The binder, an antibody Fv, covered a patch of UPF0235 protein KN64_06720 from Sulfurovaceae made mostly of loops, together with adjoining strands and a little helix. The patch mixed nonpolar side chains with lysines and an arginine. All structures and binding outcomes here were computed, and none was measured in an experiment.

Target sequence: MFYSIEQENVTIFIKTQPMASKNEWCGCYGASAIKVRVSAPAVEGSANKELIVFIAKSFKVPKSSVMIESGKSSKLKKVTFPLSEKFQAFVKEMNNGECV

Starting Fv: VH: DVQLQESGPSLVKPSQTLSLTCSVTGDSISSRFWSWIRKFPGNRLEYMGYVLSDGSAYYNPSLKSRISITRDTSKNQYYLDLNSVTTEDTATYYCANGDGAYWGQGTLVTVSA VL: DIVLTQSPATLSVTPGNSVSLSCRASQSVYEDLHWYQQKSHESPRLLIKYATERLSGIPSRFSGSGSGTDFTLSINSVETEDFGMYFCQQTSYSPATFGGGTKLEIK

Predicted starting complex, target first:
């Protein structure tokens, strides 16, 4: 499972792929992360900034509420943001967040 | 259909600035990031740098003190300036979109006295 | 910088035979490895992105495999139009880097 929810707060584990032509949610990366293509170079801070914007837009949450909790210098990141209806719908389309 | 075309001089003297233009049609340069790549004699490719949709630029550290990549969104063009060239800068210069799906045809620039 | 080592430097093949081209990275680049073809007097052409994903319009005889540090481009039943240079590129770390290339030529 690539996410968890506690007290209306989502935690998600993300594997990023930079230098993509567009931002895109991909399928599971391993058992416990989701792969995201990011339309930004693999330059410190640039890909992270673009990821934050993409998450905020995808799930209709404030950009300032999206936090990279760990992995700022890594391809594998732990990210948190408020629970939203858009996120609940997204997870249902993604096999309820289960990675097999 | 996205197309890119390089233009500029084919001969530059040592110590001068090499200046190239990439003209883009079929897409807005504000919607993507764009790059310059060069190919030396002997088939060595070097990623020079790129410009993002917000106008910020990033450069290969090997070129950082000499390179500038800028753009003019009203002309749908972006530019390469490489200062203080030497004969080691003789190469074919390409512009390309950020993910490498679209390339210009390339322009050979010779640095010679 | 990430060094990509391509081997062999030159590969001679009779049309109809199959070949494999190697690209090895100096450290893990995950799946962020791409393959280009460049024929004489042409611009590079992206064939495979992210190690295995063939672009639309690329013949199915081209396939990519590998992850981490070891990557392979396979061409099943080489055709005369396939001769030229092949480069790998990594985009996992800045600056993006290319391998030295493999020349595919007629035997």
């Amino acid at each position: 499972m690539f996410y968890s929810i506690e007290q209306e707060n989502v935690t998600i584990f993300i594997k990023t792929q930079p230098m993509a032509s567009k931002n895109e949610w991909c399928g599971c990366y391993g058992a416990s992360a989701i792969k995201v293509r990011v339309s930004a170079p693999a330059v410190e801070g640039s890909a992270n900034k673009e990821l934050i914007v993409f998450i905020a837009k995808s799930f209709k949450v404030p950009k300032s509420s999206v936090m990279i909790e760990s992995g700022k210098s890594s391809k594998l990141k732990k990210v948190t943001f408020p629970l939203s209806e858009k996120f609940q719908a997204f997870v249902k389309e993604m096999n309820n967040g289960e990675c097999v | 259909d996205v197309q890119l075309q390089e233009s500029g001089p084919s001969l530059v003297k040592p110590s001068q600035t090499l200046s190239l233009t990439c003209s883009v049609t079929g897409d807005s340069i504000s919607s993507r990031f764009w790059s310059w790549i060069r190919k030396f004699p002997g088939n060595r490719l070097e990623y020079m740098g790129y410009v993002l949709s917000d106008g910020s630029a990033y450069y290969n550290p090997s070129l950082k003190s000499r390179i500038s990549i800028t753009r003019d969104t009203s002309k749908n063009q972006y530019y390469l300036d490489l200062n203080s060239v030497t004969t080691e800068d003789t190469a074919t210069y390409y512009c390309a979109n950020g993910d490498g799906a679209y390339w210009g045809q390339g322009t050979l620039v010779t640095v010679s006295a | 910088d990430i060094v990509l080592t391509q081997s062999p430097a030159t590969l001679s093949v009779t049309p109809g035979n199959s070949v494999s081209l190697s690209c090895r990275a100096s450290q893990s680049v995950y799946e962020d490895l791409h393959w280009y073809q460049q024929k004489s007097h042409e611009s590079p052409r992206l064939l495979i992105k992210y190690a295995t994903e063939r672009l639309s319009g690329i013949p199915s005889r081209f396939s990519g495999s590998g992850s981490g540090t070891d990557f392979t481009l396979s061409i099943n039943s080489v055709e005369t139009e396939d001769f030229g240079m092949y480069f790998c590129q990594q985009t996992s770390y800045s600056p993006a880097t290319f391998g030295g290339g493999t020349k595919l030529e007629i035997k």

Numbering runs sequentially along each chain. Binder positions are marked VH or VL, and each variant was built on and compared with the template, the best design up to that point.

VL E31Q altered a CDR-L1 glutamate that formed a salt bridge with target Lys15. Predicted affinity stayed about level, and the template was kept. The glutamine found no stable partner, and the pose shifted, bringing VH Arg32 into hydrogen bonding with target Ser21 while several VH packing contacts lapsed. The gains may have offset the losses.

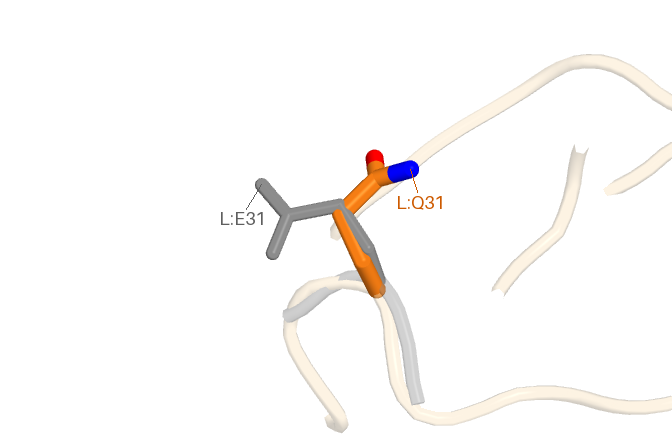
VL E31Q with the old binder overlaid on the new pose, old side chain gray and new orange; target residues, blue in these close-ups, are too distant to appear. Throughout, dashed lines are the polar contacts of just the one model drawn; the text counts only contacts that most of the models share.

VH R32T replaced a CDR-H1 arginine that only grazed target Ser21. The calculation showed no real preference, so the arginine stayed. The threonine hydrogen-bonded to target Ser39 and the Ser21 backbone, but such bonds may do little more than replace those made with water.

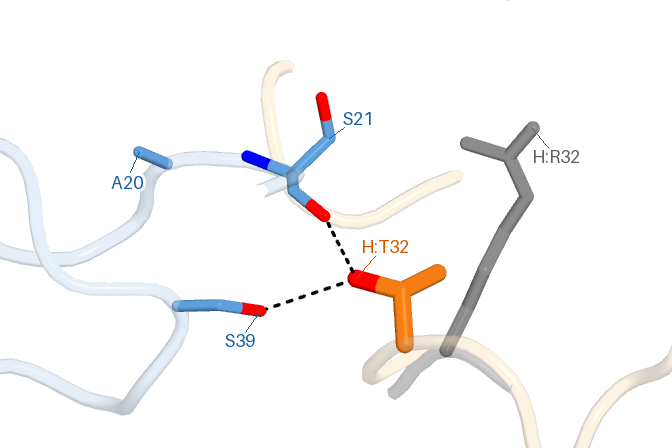
VH R32T beside target Ala20, Ser21 and Ser39.

VL E53S shortened the CDR-L2 glutamate that paired with target Arg37. The variant was about as good a predicted binder as the template and was not adopted. The serine made no lasting contact, and the pose shifted much as it had with VL E31Q, suggesting that this salt bridge could also be traded for other contacts.

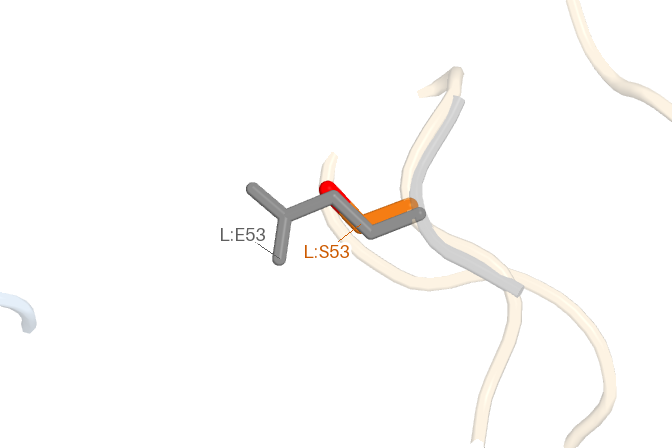
VL E53S with the old binder overlaid on the new pose and no target residue near enough to draw.

VH Y50W enlarged a CDR-H2 aromatic that rested on target Pro41. Predicted affinity rose, and this became the template. The tryptophan reached target Met19 as well as Pro41, and its broader ring probably covered this nonpolar surface more fully. Elsewhere, VL Glu31 now packed against and hydrogen-bonded to target Tyr29.

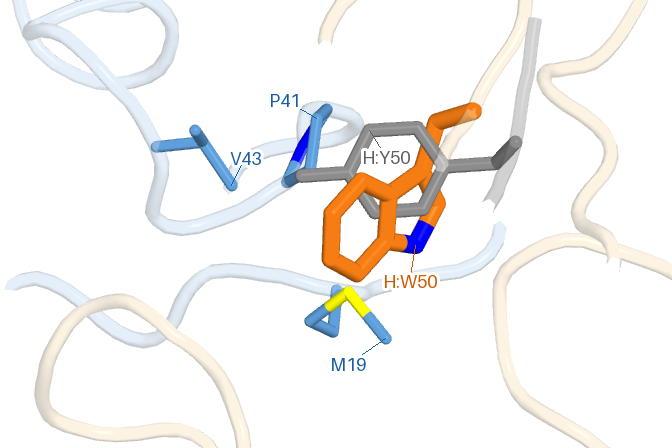
VH Y50W among target Met19, Pro41 and Val43.

The next variant combined VH Y59V, at a CDR-H2 position with no persistent target contact, and VL S92W, at a CDR-L3 serine whose backbone hydrogen-bonded to target Lys75. The pair was disfavored by the calculation and dropped. The valine stayed clear of the target, while the tryptophan kept the backbone bond and lay against target Lys15 and Lys75. VL Tyr30 lost Lys15, and VL Glu31 left target Tyr29 for other partners. Either crowding near CDR-L1 or lost support within CDR-H2 could have been responsible.

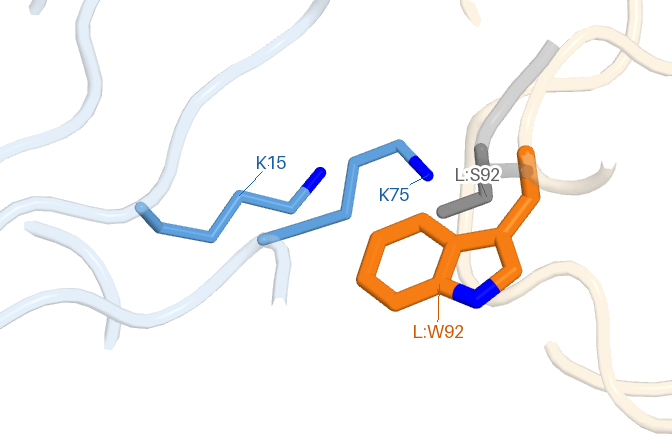
VL S92W next to target Lys15 and Lys75.

VL D32N removed the charge from a CDR-L1 aspartate that, in this template, formed a salt bridge with target Lys15 and a hydrogen bond with Gln17. The result was a poorer predicted binder, and the aspartate was retained. The asparagine made neither bond and merely brushed the nearby residues, although VL Glu31 took up Lys15. Since the two side chains are similar in size, the carboxylate itself seemed to matter.

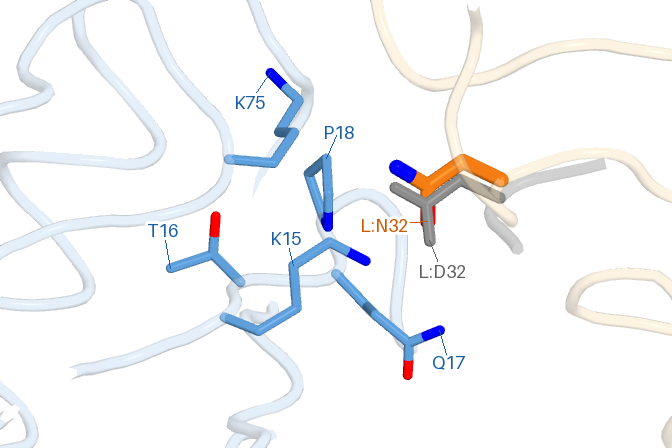
VL D32N near target Lys15, Thr16, Gln17, Pro18 and Lys75.

VH F33Y and VL Y30R were made together. The CDR-H1 phenylalanine had packed against target Met19, Ser39, Ala40 and Pro41, and the CDR-L1 tyrosine against Lys15 and Lys75. Predicted affinity fell, leaving the template in place. VH Tyr33 preserved the packing, whereas VL Arg30 lost Lys15 and brought a positive charge close to Lys75. Repulsion was a plausible cause, though this variant alone could not separate the substitutions.

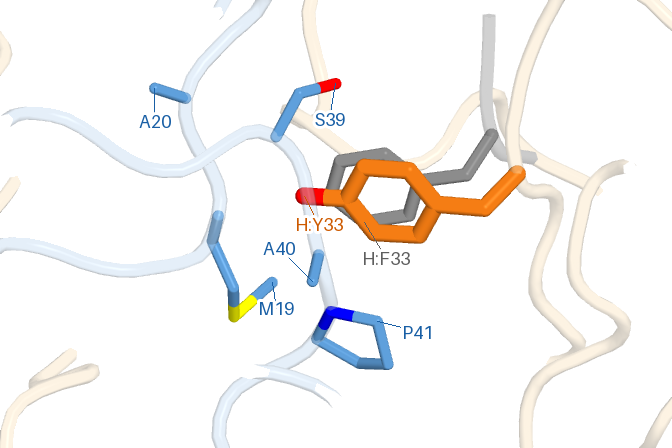
VH F33Y against target Met19, Ala20, Ser39, Ala40 and Pro41.

VH F33Y was then made alone, on the same ring contacting target Met19 and Ser39 to Pro41. It was expected neither to help nor to hurt appreciably and was not carried forward. The tyrosine held those contacts and added hydrogen bonds to the backbone of target Met19 and Ala20, perhaps just repaying the cost of burying its hydroxyl. Its neutrality pointed to VL Y30R as the likely liability in the preceding pair.

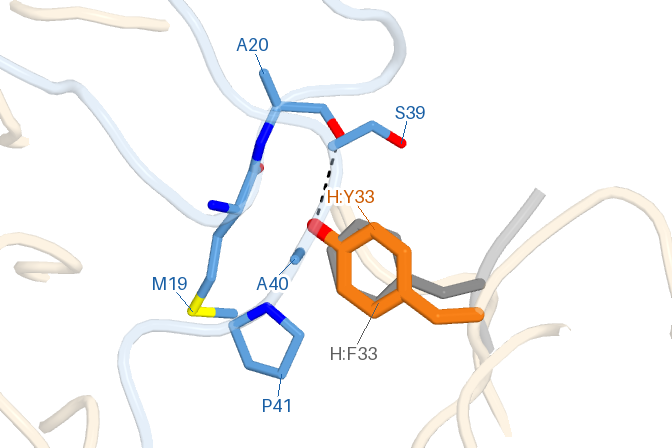
VH F33Y as a single substitution, with target Met19, Ala20, Ser39, Ala40 and Pro41.

VL S94G removed the side chain of a CDR-L3 serine that touched target Val43 and shared a backbone-to-backbone hydrogen bond with Ala42. The calculation favored it, making it the new template. The glycine kept the backbone bond but gave up Val43. VL Tyr93 gained packing on target Lys75 and VL Ala96 on Met19, while VH Trp50 lost Met19. Glycine's small size and backbone freedom may have let the loop settle more comfortably.

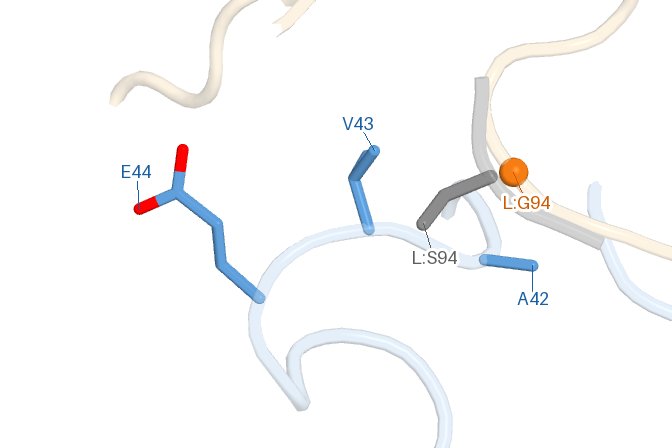
VL S94G beside target Ala42, Val43 and Glu44.

VH A101Q, at a CDR-H3 alanine without a regular target contact, was paired with VL G94T, at the glycine bonded to the backbone of target Ala42. Predicted affinity fell sharply, and both were discarded. The glutamine scarcely reached target Ser21. The threonine hydrogen-bonded to the Ala42 backbone and packed on Val43, but the bond between the two backbones was gone, as were the contacts of VH Trp50 with Val43 and VL Tyr93 with Lys75. A branched side chain may have unsettled CDR-L3, although the glutamine could have contributed.

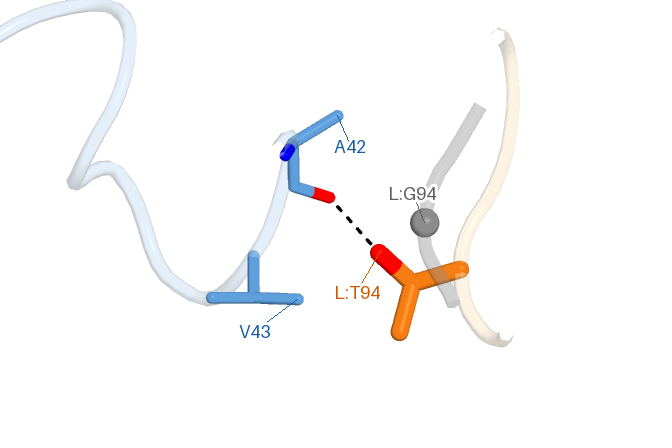
VL G94T with target Ala42 and Val43.

VL Y50F and VL G94A changed the CDR-L2 tyrosine lying on target Gln17 and Arg37 and, again, the glycine bonded to Ala42. Together they were expected to reduce affinity, so the template stood. The phenylalanine kept its packing and added target Ala20. The alanine kept the backbone bond and touched Val43, while VL Ala96 lost Met19. This fitted a preference for glycine at VL 94, but the missing tyrosine hydroxyl could also have mattered.

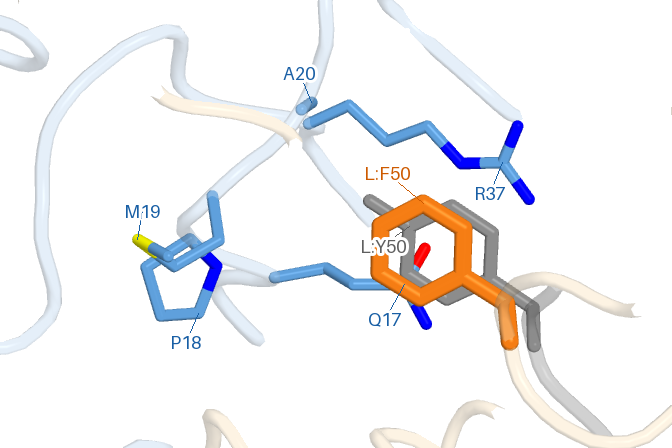
VL Y50F among target Gln17, Pro18, Met19, Ala20 and Arg37.

VL T91V and VL P95T both fell in CDR-L3, where the threonine packed on target Met19 and the proline lightly touched Val43. This variant was a better predicted binder and took over as the template. Each new residue kept its predecessor's contact, and VL Tyr50 gained a hydrogen bond to the backbone of target Pro18. Valine, shaped like threonine but nonpolar, may have suited the methionine better, and losing the proline may have relaxed the loop. Neither substitution was tested alone.

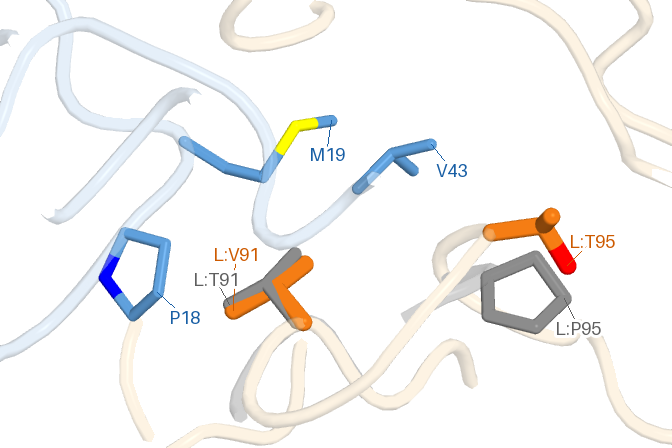
VL T91V and P95T with target Pro18, Met19 and Val43.

VL D32F put an aromatic ring in place of the aspartate bonded to target Lys15 and Gln17. It was strongly disfavored by the calculation and was set aside. The phenylalanine packed against target Lys15, Gln17, Pro18 and Lys75 but could form neither polar bond, and VL Tyr30 lost Lys15. As with asparagine, VL Glu31 picked up that lysine without rescuing the variant. The site appeared to need a negative charge, with bulk probably adding to the penalty.

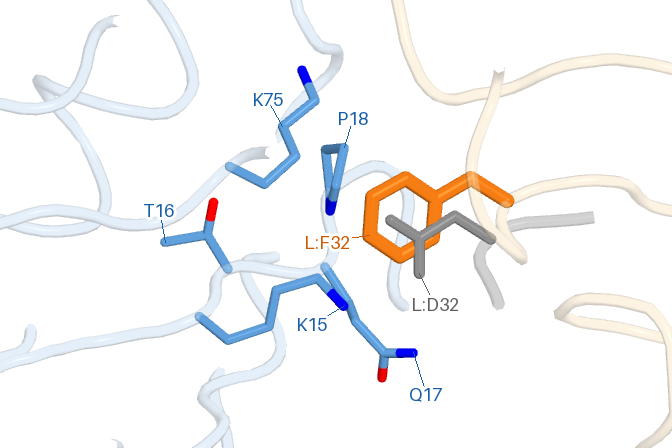
VL D32F against target Lys15, Thr16, Gln17, Pro18 and Lys75.

VH Y58H was combined with VL K49W. The CDR-H2 tyrosine had packed on target Glu44 and Ser46, and the framework lysine sat near the similarly charged Arg37. The combination was expected to hurt binding and was not kept. The histidine touched target Val43 and Ser46 and hydrogen-bonded to Glu44, while the tryptophan made no sustained target contact. A possible repulsion had been removed and a bond added, so the contacts did not explain the decline.

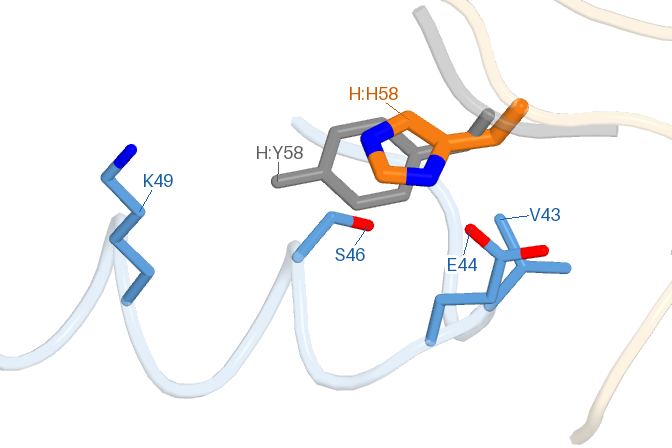
VH Y58H near target Val43, Glu44, Ser46 and Lys49.

VH D99Q exchanged a CDR-H3 aspartate resting on target Ser21 for a longer, neutral residue. Predicted affinity was essentially unchanged, and so was the template. The glutamine packed on the same serine, suggesting that this contact did not depend on charge.

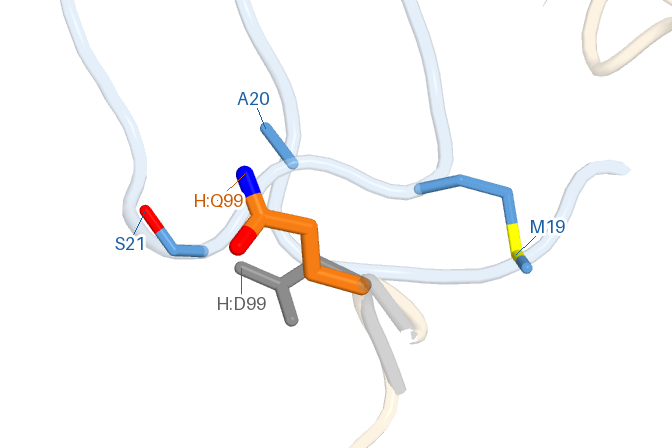
VH D99Q beside target Met19, Ala20 and Ser21.

The best design carried VH Y50W with VL T91V, S94G and P95T. It was a far better predicted binder than the starting Fv, and its interface was modelled with confidence.

Final Fv: VH: DVQLQESGPSLVKPSQTLSLTCSVTGDSISSRFWSWIRKFPGNRLEYMGWVLSDGSAYYNPSLKSRISITRDTSKNQYYLDLNSVTTEDTATYYCANGDGAYWGQGTLVTVSA VL: DIVLTQSPATLSVTPGNSVSLSCRASQSVYEDLHWYQQKSHESPRLLIKYATERLSGIPSRFSGSGSGTDFTLSINSVETEDFGMYFCQQVSYGTATFGGGTKLEIK

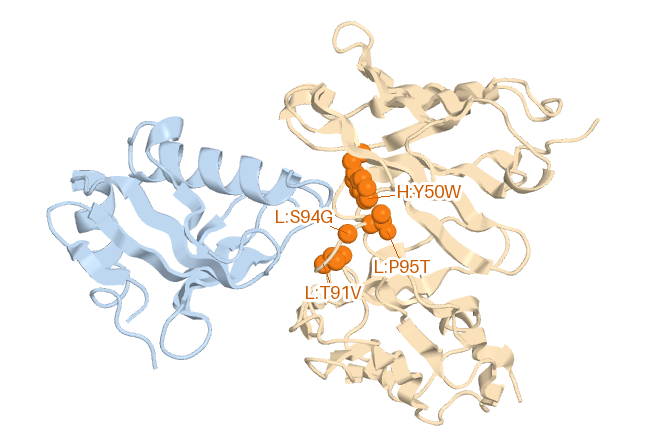
The final complex, target pale blue and binder pale orange, with side chains that differ from the start shown as orange spheres.

Overall, the predictions favored aromatic and nonpolar cover over target Met19 and Pro41. This came from tryptophan at VH 50 and phenylalanine or tyrosine at VH 33, supported by VH Tyr47 and Leu52. In CDR-L3 they favored glycine at VL 94, its backbone bonded to target Ala42, and VL Val91 and Thr95 as a pair. Around target Lys15, Gln17 and Lys75, they favored aspartate at VL 32 with tyrosine at VL 30. VL Tyr50 lay on target Gln17 and Arg37 and bonded to the Pro18 backbone.

The calculation was largely indifferent to the substitutions tried at VH 32 and 99 and VL 31 and 53, and extra hydrogen bonds did not reliably raise predicted affinity. Its clearest warning was against replacing the carboxylate at VL 32, especially with a bulky ring. Less certainly, because the evidence came largely from paired substitutions, it argued against a positive charge at VL 30, a large ring at VL 92 and restoring a side chain at VL 94.